# Nanobody substitutions against a DndE family protein

The target is a DndE family protein from Erysipelotrichales: MVQRIKISNKATDYLDKMQNKLHLSSKAAILRICISLSLNDSTLLNGTFLYDNNNGFDISLDTLFGDYSVFFEGLIKNHYKKEMTDKEYVEQVIGHIERGIVILYGEFATTNTTHELIKRLVDDYR

The starting nanobody, numbered sequentially along its chain: QVQLQESGGGLVQAGGSLRLSCAASGRTDDIFLMGWFRQAPGKEREFVAAVNVSYDITYNADSVKGRFTISRDNAKNTVSLQMNSLKPEDTAVYYCAAIDYNATGVEDVEYWGQGTQVTVSS

Predicted starting complex, target first:
């Protein structure tokens, strides 16, 4: 069964601006970087990033994760150290995208040196 | 449309501390980051620290991590940079910056203060 997610309009705008400015080849790769950045923060998600604004970018979990789906599922479930329902997992995926894209856009907006790193990571995880 | 006013610079001995402050005024509704850059003589301006205005998300350059702490008072549109364990290589003009999200354009809008001198003597 293929699950789909939508992210907020604000997150979609950040994603599009970074992709356009840096000529990035894959939105899915950018989103995986965002999830990784969010998970590097030991703080668990709270209601701030679970805000539901479902008019933005739409993607299936299969397309989002590609060959990395087992890796990300393991990272997310281990981060919380408890069992998750499928619904809870999807909510965490969306929340980590929302938090991670804020983190990444702040990096993108503050230094040009981050731009080459982002390009290389996207190309490596395409 | 946005004015930034820095304060708190000066002369300090190595190992000492300073606290910089920056207040934003004008049309601040779309500012999403506030922070600090610095420029030493003969060098390019470099990023120091920033904070997201909607979340407790901070960014620090590697050269200042663990020594500098950025904080924000959302009610006053003010950011502060606590600089501890200062070194002579921290000597620079420090510029407050604010980044305004541009929903209609490709490039976000950057606002800059006039700068405040920080000098760290050995």

All structures and effects described here come from a structural model and are plausible but untested predictions.

Trial 1. The substitution is tyrosine 59 to tryptophan, in the binder's CDR2. Tyr59 hydrogen-bonds to the backbone of target Val102 and lies against Ile103, Gly106 and Glu107. The mutant should bind much less avidly than the starting design. The model cannot place it reliably. Tryptophan lacks the hydroxyl, and its wider ring probably fits this stretch of helix poorly.

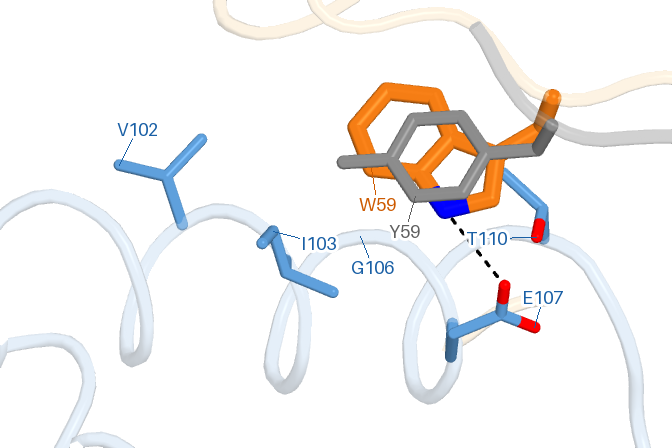
Tyrosine 59 to tryptophan, with the old side chain in gray, the new one in orange, and target Val102, Ile103, Gly106, Glu107 and Thr110 in blue. Dashes in these pictures mark polar contacts in a single prediction; the text follows the consensus of the predictions, so the two can differ.

Trial 2. Phenylalanine 32 to tyrosine, in CDR1, is paired with aspartate 108 to methionine, in CDR3. Phe32 rests on target Tyr105 and Ala109, while Asp108 forms a salt bridge with target Lys17 and a hydrogen bond with Tyr105. Versus the starting design, the pair is predicted to bind far worse. No dependable complex emerges. Losing the charge or burying a new hydroxyl could each be responsible.

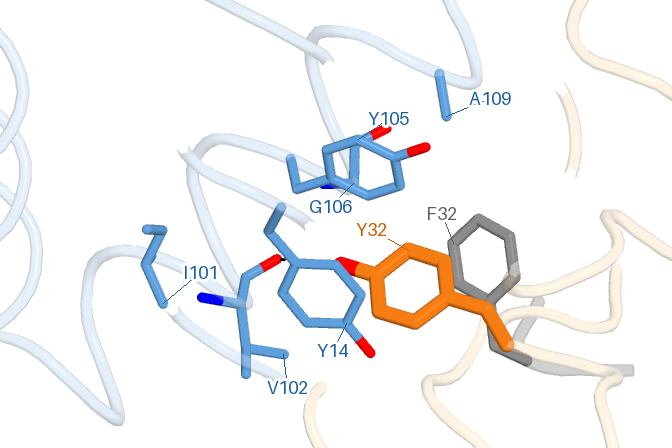
Phenylalanine 32 to tyrosine, near target Tyr14, Val102, Tyr105, Gly106 and Ala109.

Trial 3. Glutamate 110 to aspartate shortens a CDR3 residue that has no consistent contact with the target. For binding, the substitution is predicted to be detrimental. The binder's placement becomes uncertain. Contacts do not explain this, though an effect on the loop's shape is possible.

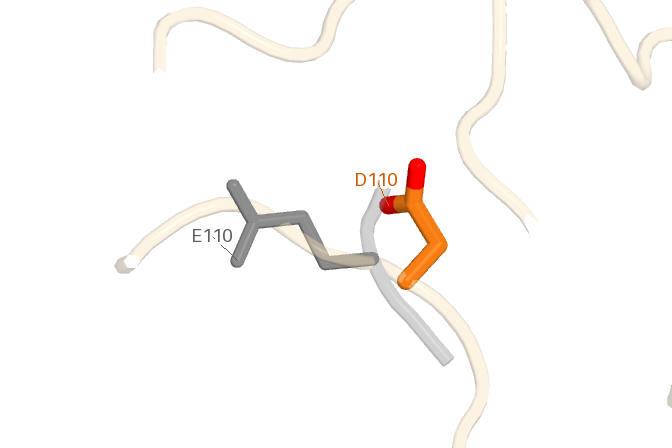
Glutamate 110 to aspartate, with no target residue near enough to show.

Trial 4. Tyrosine 55 to tryptophan enlarges a CDR2 residue that sits against target Thr48, Phe49 and Val102. The mutant should bind much less avidly than the best design so far, still the starting sequence. Its position on the target is unresolved. The space between the target's loop and helix may suit the shape of tyrosine better than a fused ring.

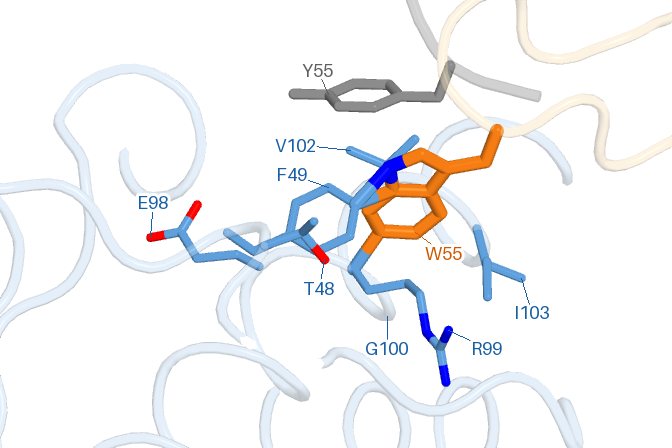
Tyrosine 55 to tryptophan, near target Thr48, Phe49, Arg99 and Val102.

Trial 5. The substitution is tyrosine 101 to tryptophan, in CDR3, where the original ring touches target Tyr14, Lys17 and Tyr105. Versus the best design so far, it is expected to bind far worse. The model settles on no clear arrangement. The added bulk may be hard to accommodate among these long target side chains.

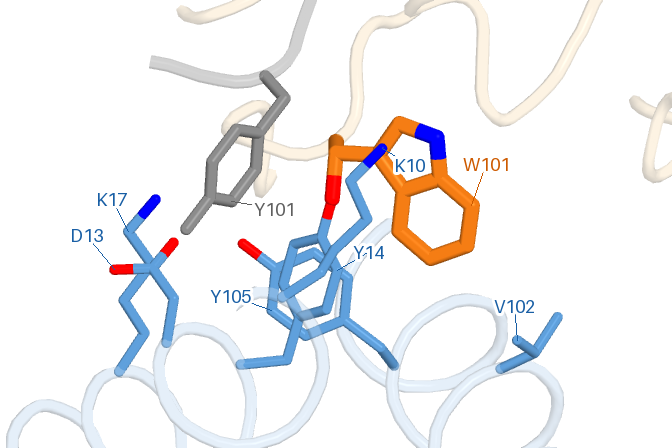
Tyrosine 101 to tryptophan, near target Lys10, Tyr14, Lys17 and Tyr105.

Trial 6. Tyrosine 59 to aspartate is combined with tyrosine 101 to phenylalanine. Tyr59 lies along the target helix from Val102 to Glu107, and Tyr101 meets target Tyr14, Lys17 and Tyr105. For binding, the combination is predicted to be strongly detrimental. There is no trustworthy complex to inspect. Aspartate would remove a ring and put negative charge near target Glu107, but its effect cannot be separated from that of the hydroxyl lost at 101.

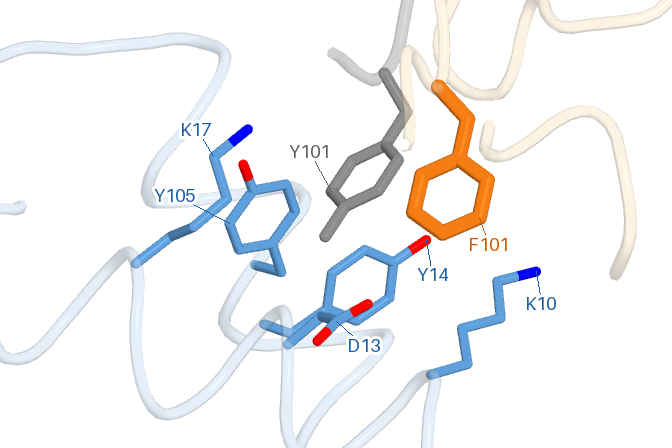
Tyrosine 101 to phenylalanine, overlaid on the earlier design's pose, near target Lys10, Tyr14, Lys17 and Tyr105.

Trial 7. Valine 106 to isoleucine lengthens a CDR3 residue that only grazes target Lys17. The mutant should bind about as well as the best design so far, and it is not kept. The binder shifts, leaving Ile106 brushing target Ala109 and Asn112. Binder Phe32 gains contact with target Gly106, and the backbone of Tyr101 hydrogen-bonds to target Lys17 and Tyr105. Meanwhile Phe32 and Ile99 leave target Ala109, and Tyr101 stops packing against Lys17. The gains and losses seem to cancel.

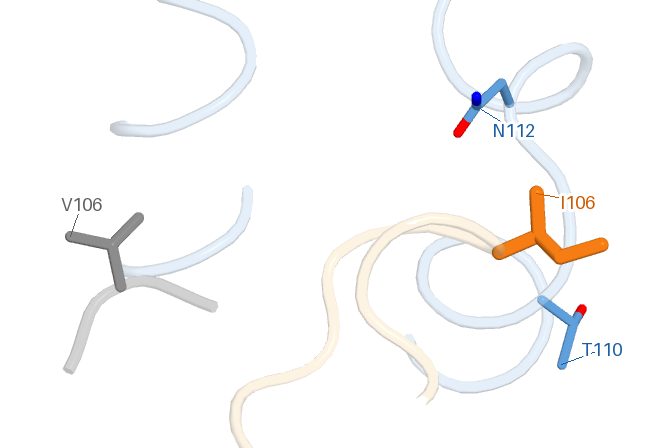
Valine 106 to isoleucine, with the old binder overlaid on the new pose, near target Thr110 and Asn112.

Trial 8. Tyrosine 101 to leucine replaces the ring that contacts target Tyr14, Lys17 and Tyr105. Versus the best design so far, it is predicted to bind worse. Leu101 packs only against Tyr14, and its backbone hydrogen-bonds to Tyr105. The binder moves so that Phe32 reaches target Tyr14, Val102 and Gly106, while Phe32 and Ile99 lose target Ala109 and Asn102 loses its backbone bond to Lys17. Leucine probably gives up ring contacts without offering a polar side chain in exchange.

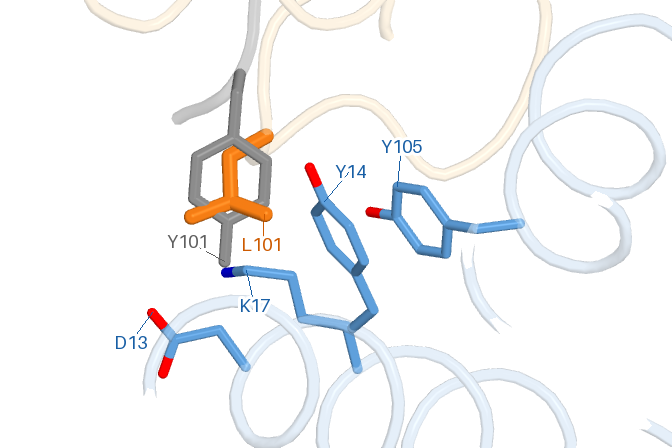
Tyrosine 101 to leucine, near target Asp13, Tyr14, Lys17 and Tyr105.

Trial 9. Isoleucine 57 to tyrosine and tyrosine 59 to valine are made together in CDR2. Ile57 covers target Val102 and Ile103, and Tyr59 bonds to the backbone of Val102 while touching Ile103, Gly106 and Glu107. For binding, the pair is expected to be highly detrimental. The model finds no convincing placement. Valine cannot supply the hydrogen bond, and a ring at 57 may fit poorly, so either could contribute.

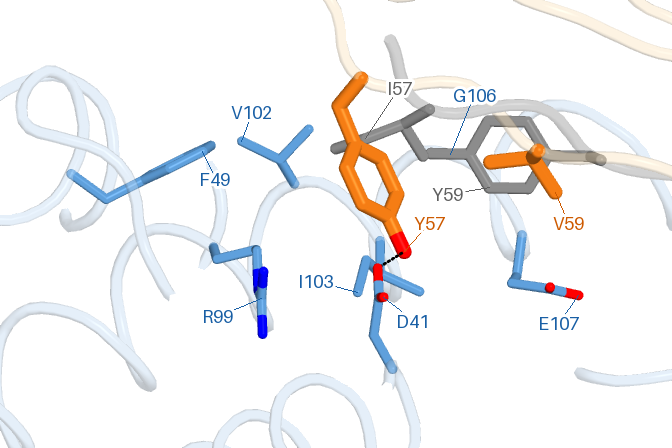
Isoleucine 57 to tyrosine and tyrosine 59 to valine, near target Phe49, Val102, Ile103, Gly106 and Glu107.

Trial 10. Glutamate 107 to tyrosine alters a CDR3 residue that lies against target Lys21 and forms a salt bridge with it. The mutant should bind much less avidly than the best design so far. Its docking is uncertain. A neutral ring cannot replace the charge pair, which is the likely cost.

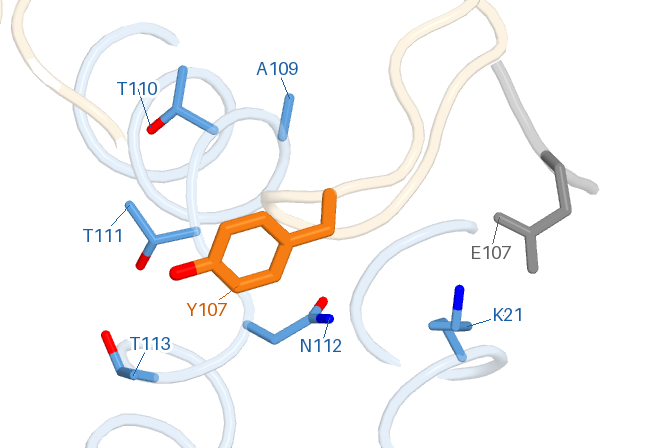
Glutamate 107 to tyrosine, overlaid on the earlier design's pose, near target Lys21, Ala109, Thr110, Thr111 and Asn112.

Trial 11. Tyrosine 55 to leucine puts a smaller, aliphatic side chain where the ring meets target Thr48, Phe49 and Val102. Versus the best design so far, it is predicted to bind worse. Again no reliable complex forms in the model. With tryptophan also faring poorly, this site seems to need the particular shape or hydroxyl of tyrosine, beyond simple hydrophobicity.

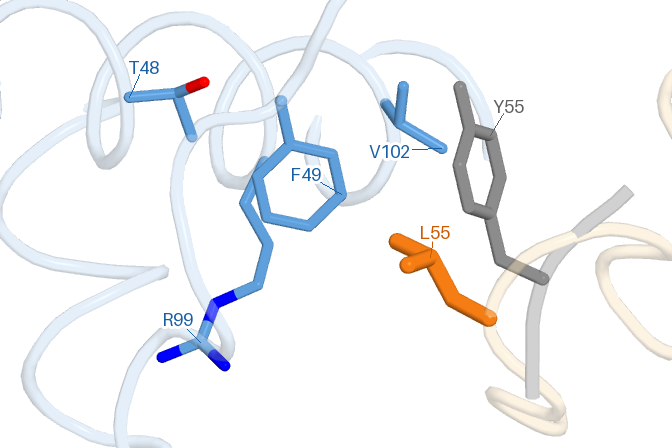
Tyrosine 55 to leucine, near target Thr48, Phe49, Arg99 and Val102.

Trial 12. Tyrosine 101 to glutamate puts an acid in place of the ring touching target Tyr14, Lys17 and Tyr105. For binding, the substitution is predicted to be strongly beneficial, and it becomes the best design so far. Glu101 forms a salt bridge with target Lys10, and its backbone hydrogen-bonds to Lys17 and Tyr105. The binder shifts: Phe32 gains target Tyr14, Val102 and Gly106, Phe32 and Ile99 lose Ala109, and Asn102 loses its backbone bond to Lys17. Leucine produced those same surrounding changes, so the advantage probably comes from pairing a negative charge with this lysine-bearing surface.

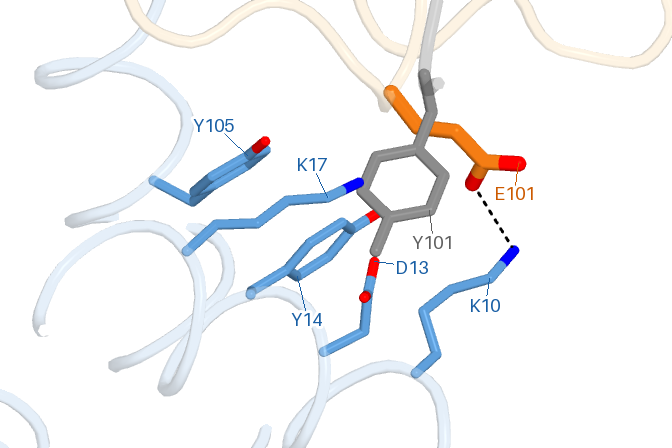
Tyrosine 101 to glutamate, near target Lys10, Asp13, Tyr14, Lys17 and Tyr105.

Trial 13. On the Glu101 design, the substitution is threonine 104 to valine, in CDR3. Thr104 hydrogen-bonds to target Lys21 through both backbone and side chain, and touches Lys21 and Phe108. The mutant should bind much as the best design so far does, and it is set aside. Val104 loses those bonds and rests against Lys17 and Lys21. Contact with the lysines' hydrocarbon stems may make up the difference.

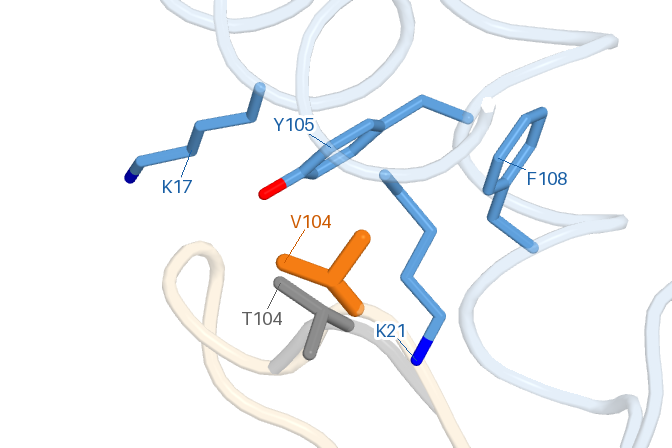
Threonine 104 to valine, near target Lys17, Lys21, Tyr105 and Phe108.

Trial 14. Isoleucine 57 to tyrosine accompanies threonine 104 to valine. Ile57 now touches target Phe49, Val102 and Ile103, while Thr104 engages Lys21 and Phe108. Versus the best design so far, the pair is expected to bind about equally well, and neither is retained. Tyr57 keeps only Ile103, while Val104 contacts target Lys17, Lys21, Tyr105 and Phe108. Binder Tyr55 trades a hydrogen bond to target Tyr51 for contact with Arg99, Tyr59 gains a bond to the backbone of target Ile103, and Ala103 loses its backbone bond to target Tyr105. These exchanges appear to balance.

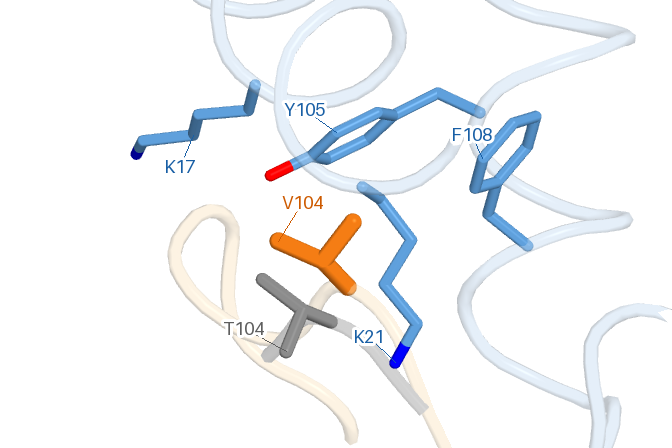
Threonine 104 to valine in the double mutant, near target Lys17, Lys21, Tyr105 and Phe108.

Trial 15. Asparagine 102 to aspartate is paired with glycine 105 to serine, both in CDR3. Asn102 hydrogen-bonds to target Lys17, and Gly105 only skims target Phe108 and Ala109. For binding, the pair is predicted to be beneficial, and both join Glu101 in the best design so far. Asp102 forms a salt bridge with Lys17, while Ser105 lightly touches target Lys21, Phe108, Ala109 and His115. Binder Tyr59 adds a bond to the backbone of target Ile103, and Ala103 loses its bond to target Tyr105. Binder Thr104 gains contact with Tyr105 but gives up Phe108 and a hydrogen bond to Lys21. The new charge pair is a plausible reason, although serine may also steady the loop, and neither substitution is tested alone.

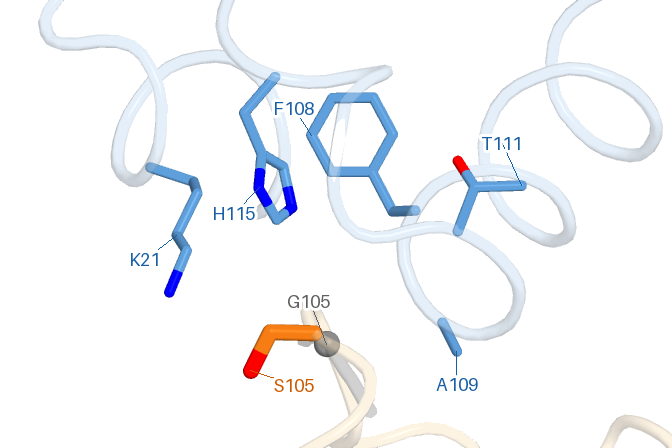
Glycine 105 to serine, near target Lys21, Phe108, Ala109, Thr111 and His115.

Trial 16. Alanine 103 to glycine removes a methyl group from a CDR3 residue in marginal contact with target Tyr105 and Ala109. The mutant should bind less avidly than the best design so far. Gly103 keeps the same faint contacts, but neighboring Thr104 no longer rests on target Lys21. A more flexible loop may hold its neighbors in place less well.

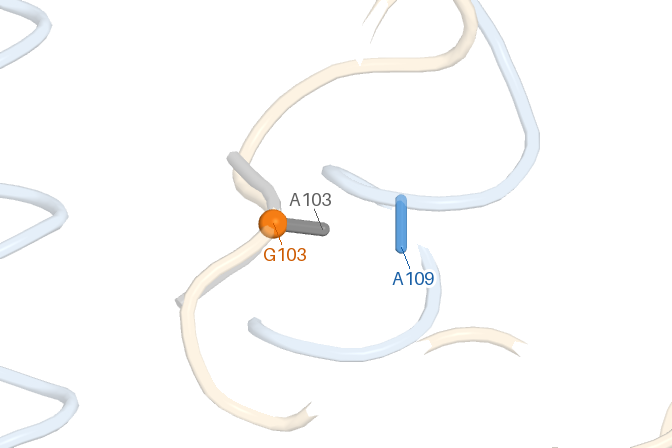
Alanine 103 to glycine, near target Ala109.

Trial 17. Isoleucine 57 to tyrosine is now made alone, at a position covering target Val102 and Ile103. Versus the best design so far, it is predicted to bind far worse. Tyr57 touches only Ile103, and binder Tyr55 loses its hydrogen bond to target Tyr51. Similar losses accompanied the neutral result in trial 14, so contacts do not explain the size of the drop. The cost of the ring may depend on the accompanying CDR3 residues.

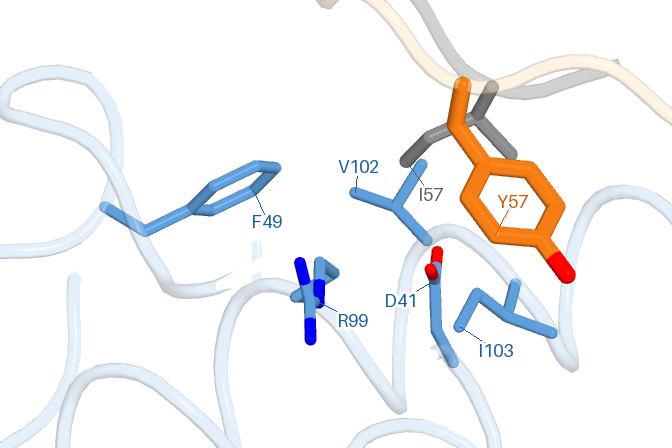
Isoleucine 57 to tyrosine, near target Phe49, Arg99, Val102 and Ile103.

Trial 18. Tyrosine 59 to asparagine replaces a ring that bonds to the backbones of target Val102 and Ile103 and lies against Ile103, Gly106 and Glu107. For binding, the substitution is expected to be detrimental. Asn59 makes only glancing contact with target Glu107 and Thr110. Binder Ile57 gains target Phe49, but Tyr55 loses its bond to Tyr51. Asparagine is probably too short to reach the backbone or cover the helix.

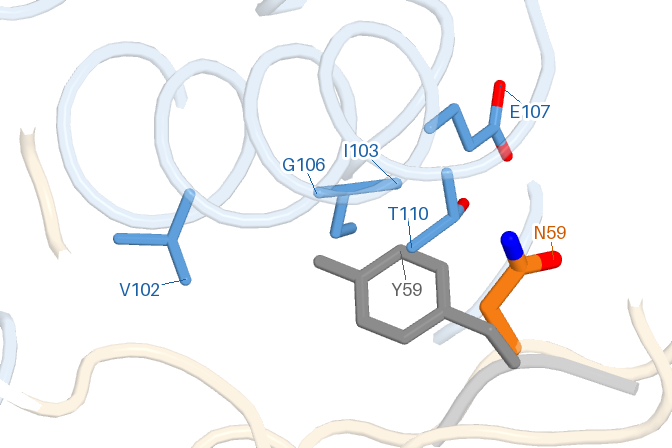
Tyrosine 59 to asparagine, near target Val102, Ile103, Gly106, Glu107 and Thr110.

The best design overall comes from trial 15 and carries tyrosine 101 to glutamate, asparagine 102 to aspartate and glycine 105 to serine. Its interface is modelled with confidence, and it is predicted to bind far better than the start.

Its sequence is: QVQLQESGGGLVQAGGSLRLSCAASGRTDDIFLMGWFRQAPGKEREFVAAVNVSYDITYNADSVKGRFTISRDNAKNTVSLQMNSLKPEDTAVYYCAAIDEDATSVEDVEYWGQGTQVTVSS

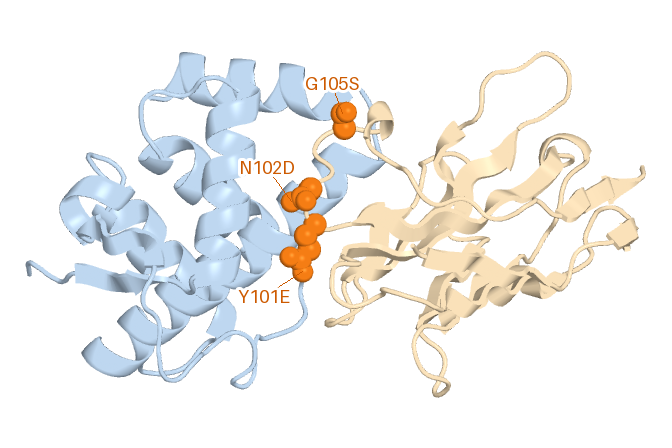
The final complex, with the target in pale blue, the binder in pale orange and the side chains that differ from the start as orange spheres.

The predictions favor a binder that brings acidic CDR3 residues to the target's lysines. Glu101, paired with target Lys10, gives the clearest gain, and Asp102, paired with Lys17, belongs to a further one. Removing binder Glu107, or Asp108 alongside another substitution, fares badly in the starting design, although neither is among the final contacts.

They also favor closely fitted coverage of the target helix from Val102 to Thr110. Binder Tyr59 supplies a ring over Gly106 and a hydroxyl for the helix backbone, Ile57 supplies a branched hydrophobic group against Val102 and Ile103, and Tyr55 reaches target Phe49 and Tyr51. Binder Phe32 spans target Tyr14, Val102, Tyr105 and Gly106, with further nonpolar contact from binder Leu33, Ile99 and framework Phe47. Binder positions 104 and 106 tolerate the similar branched residues tried.

The predictions argue against tryptophan at binder positions 55, 59 or 101, smaller replacements for Tyr55 or Tyr59, leucine at 101 and, in the final design, tyrosine at 57. They also disfavor glycine at 103 and aspartate at 110, where residues with little direct contact may help to shape CDR3.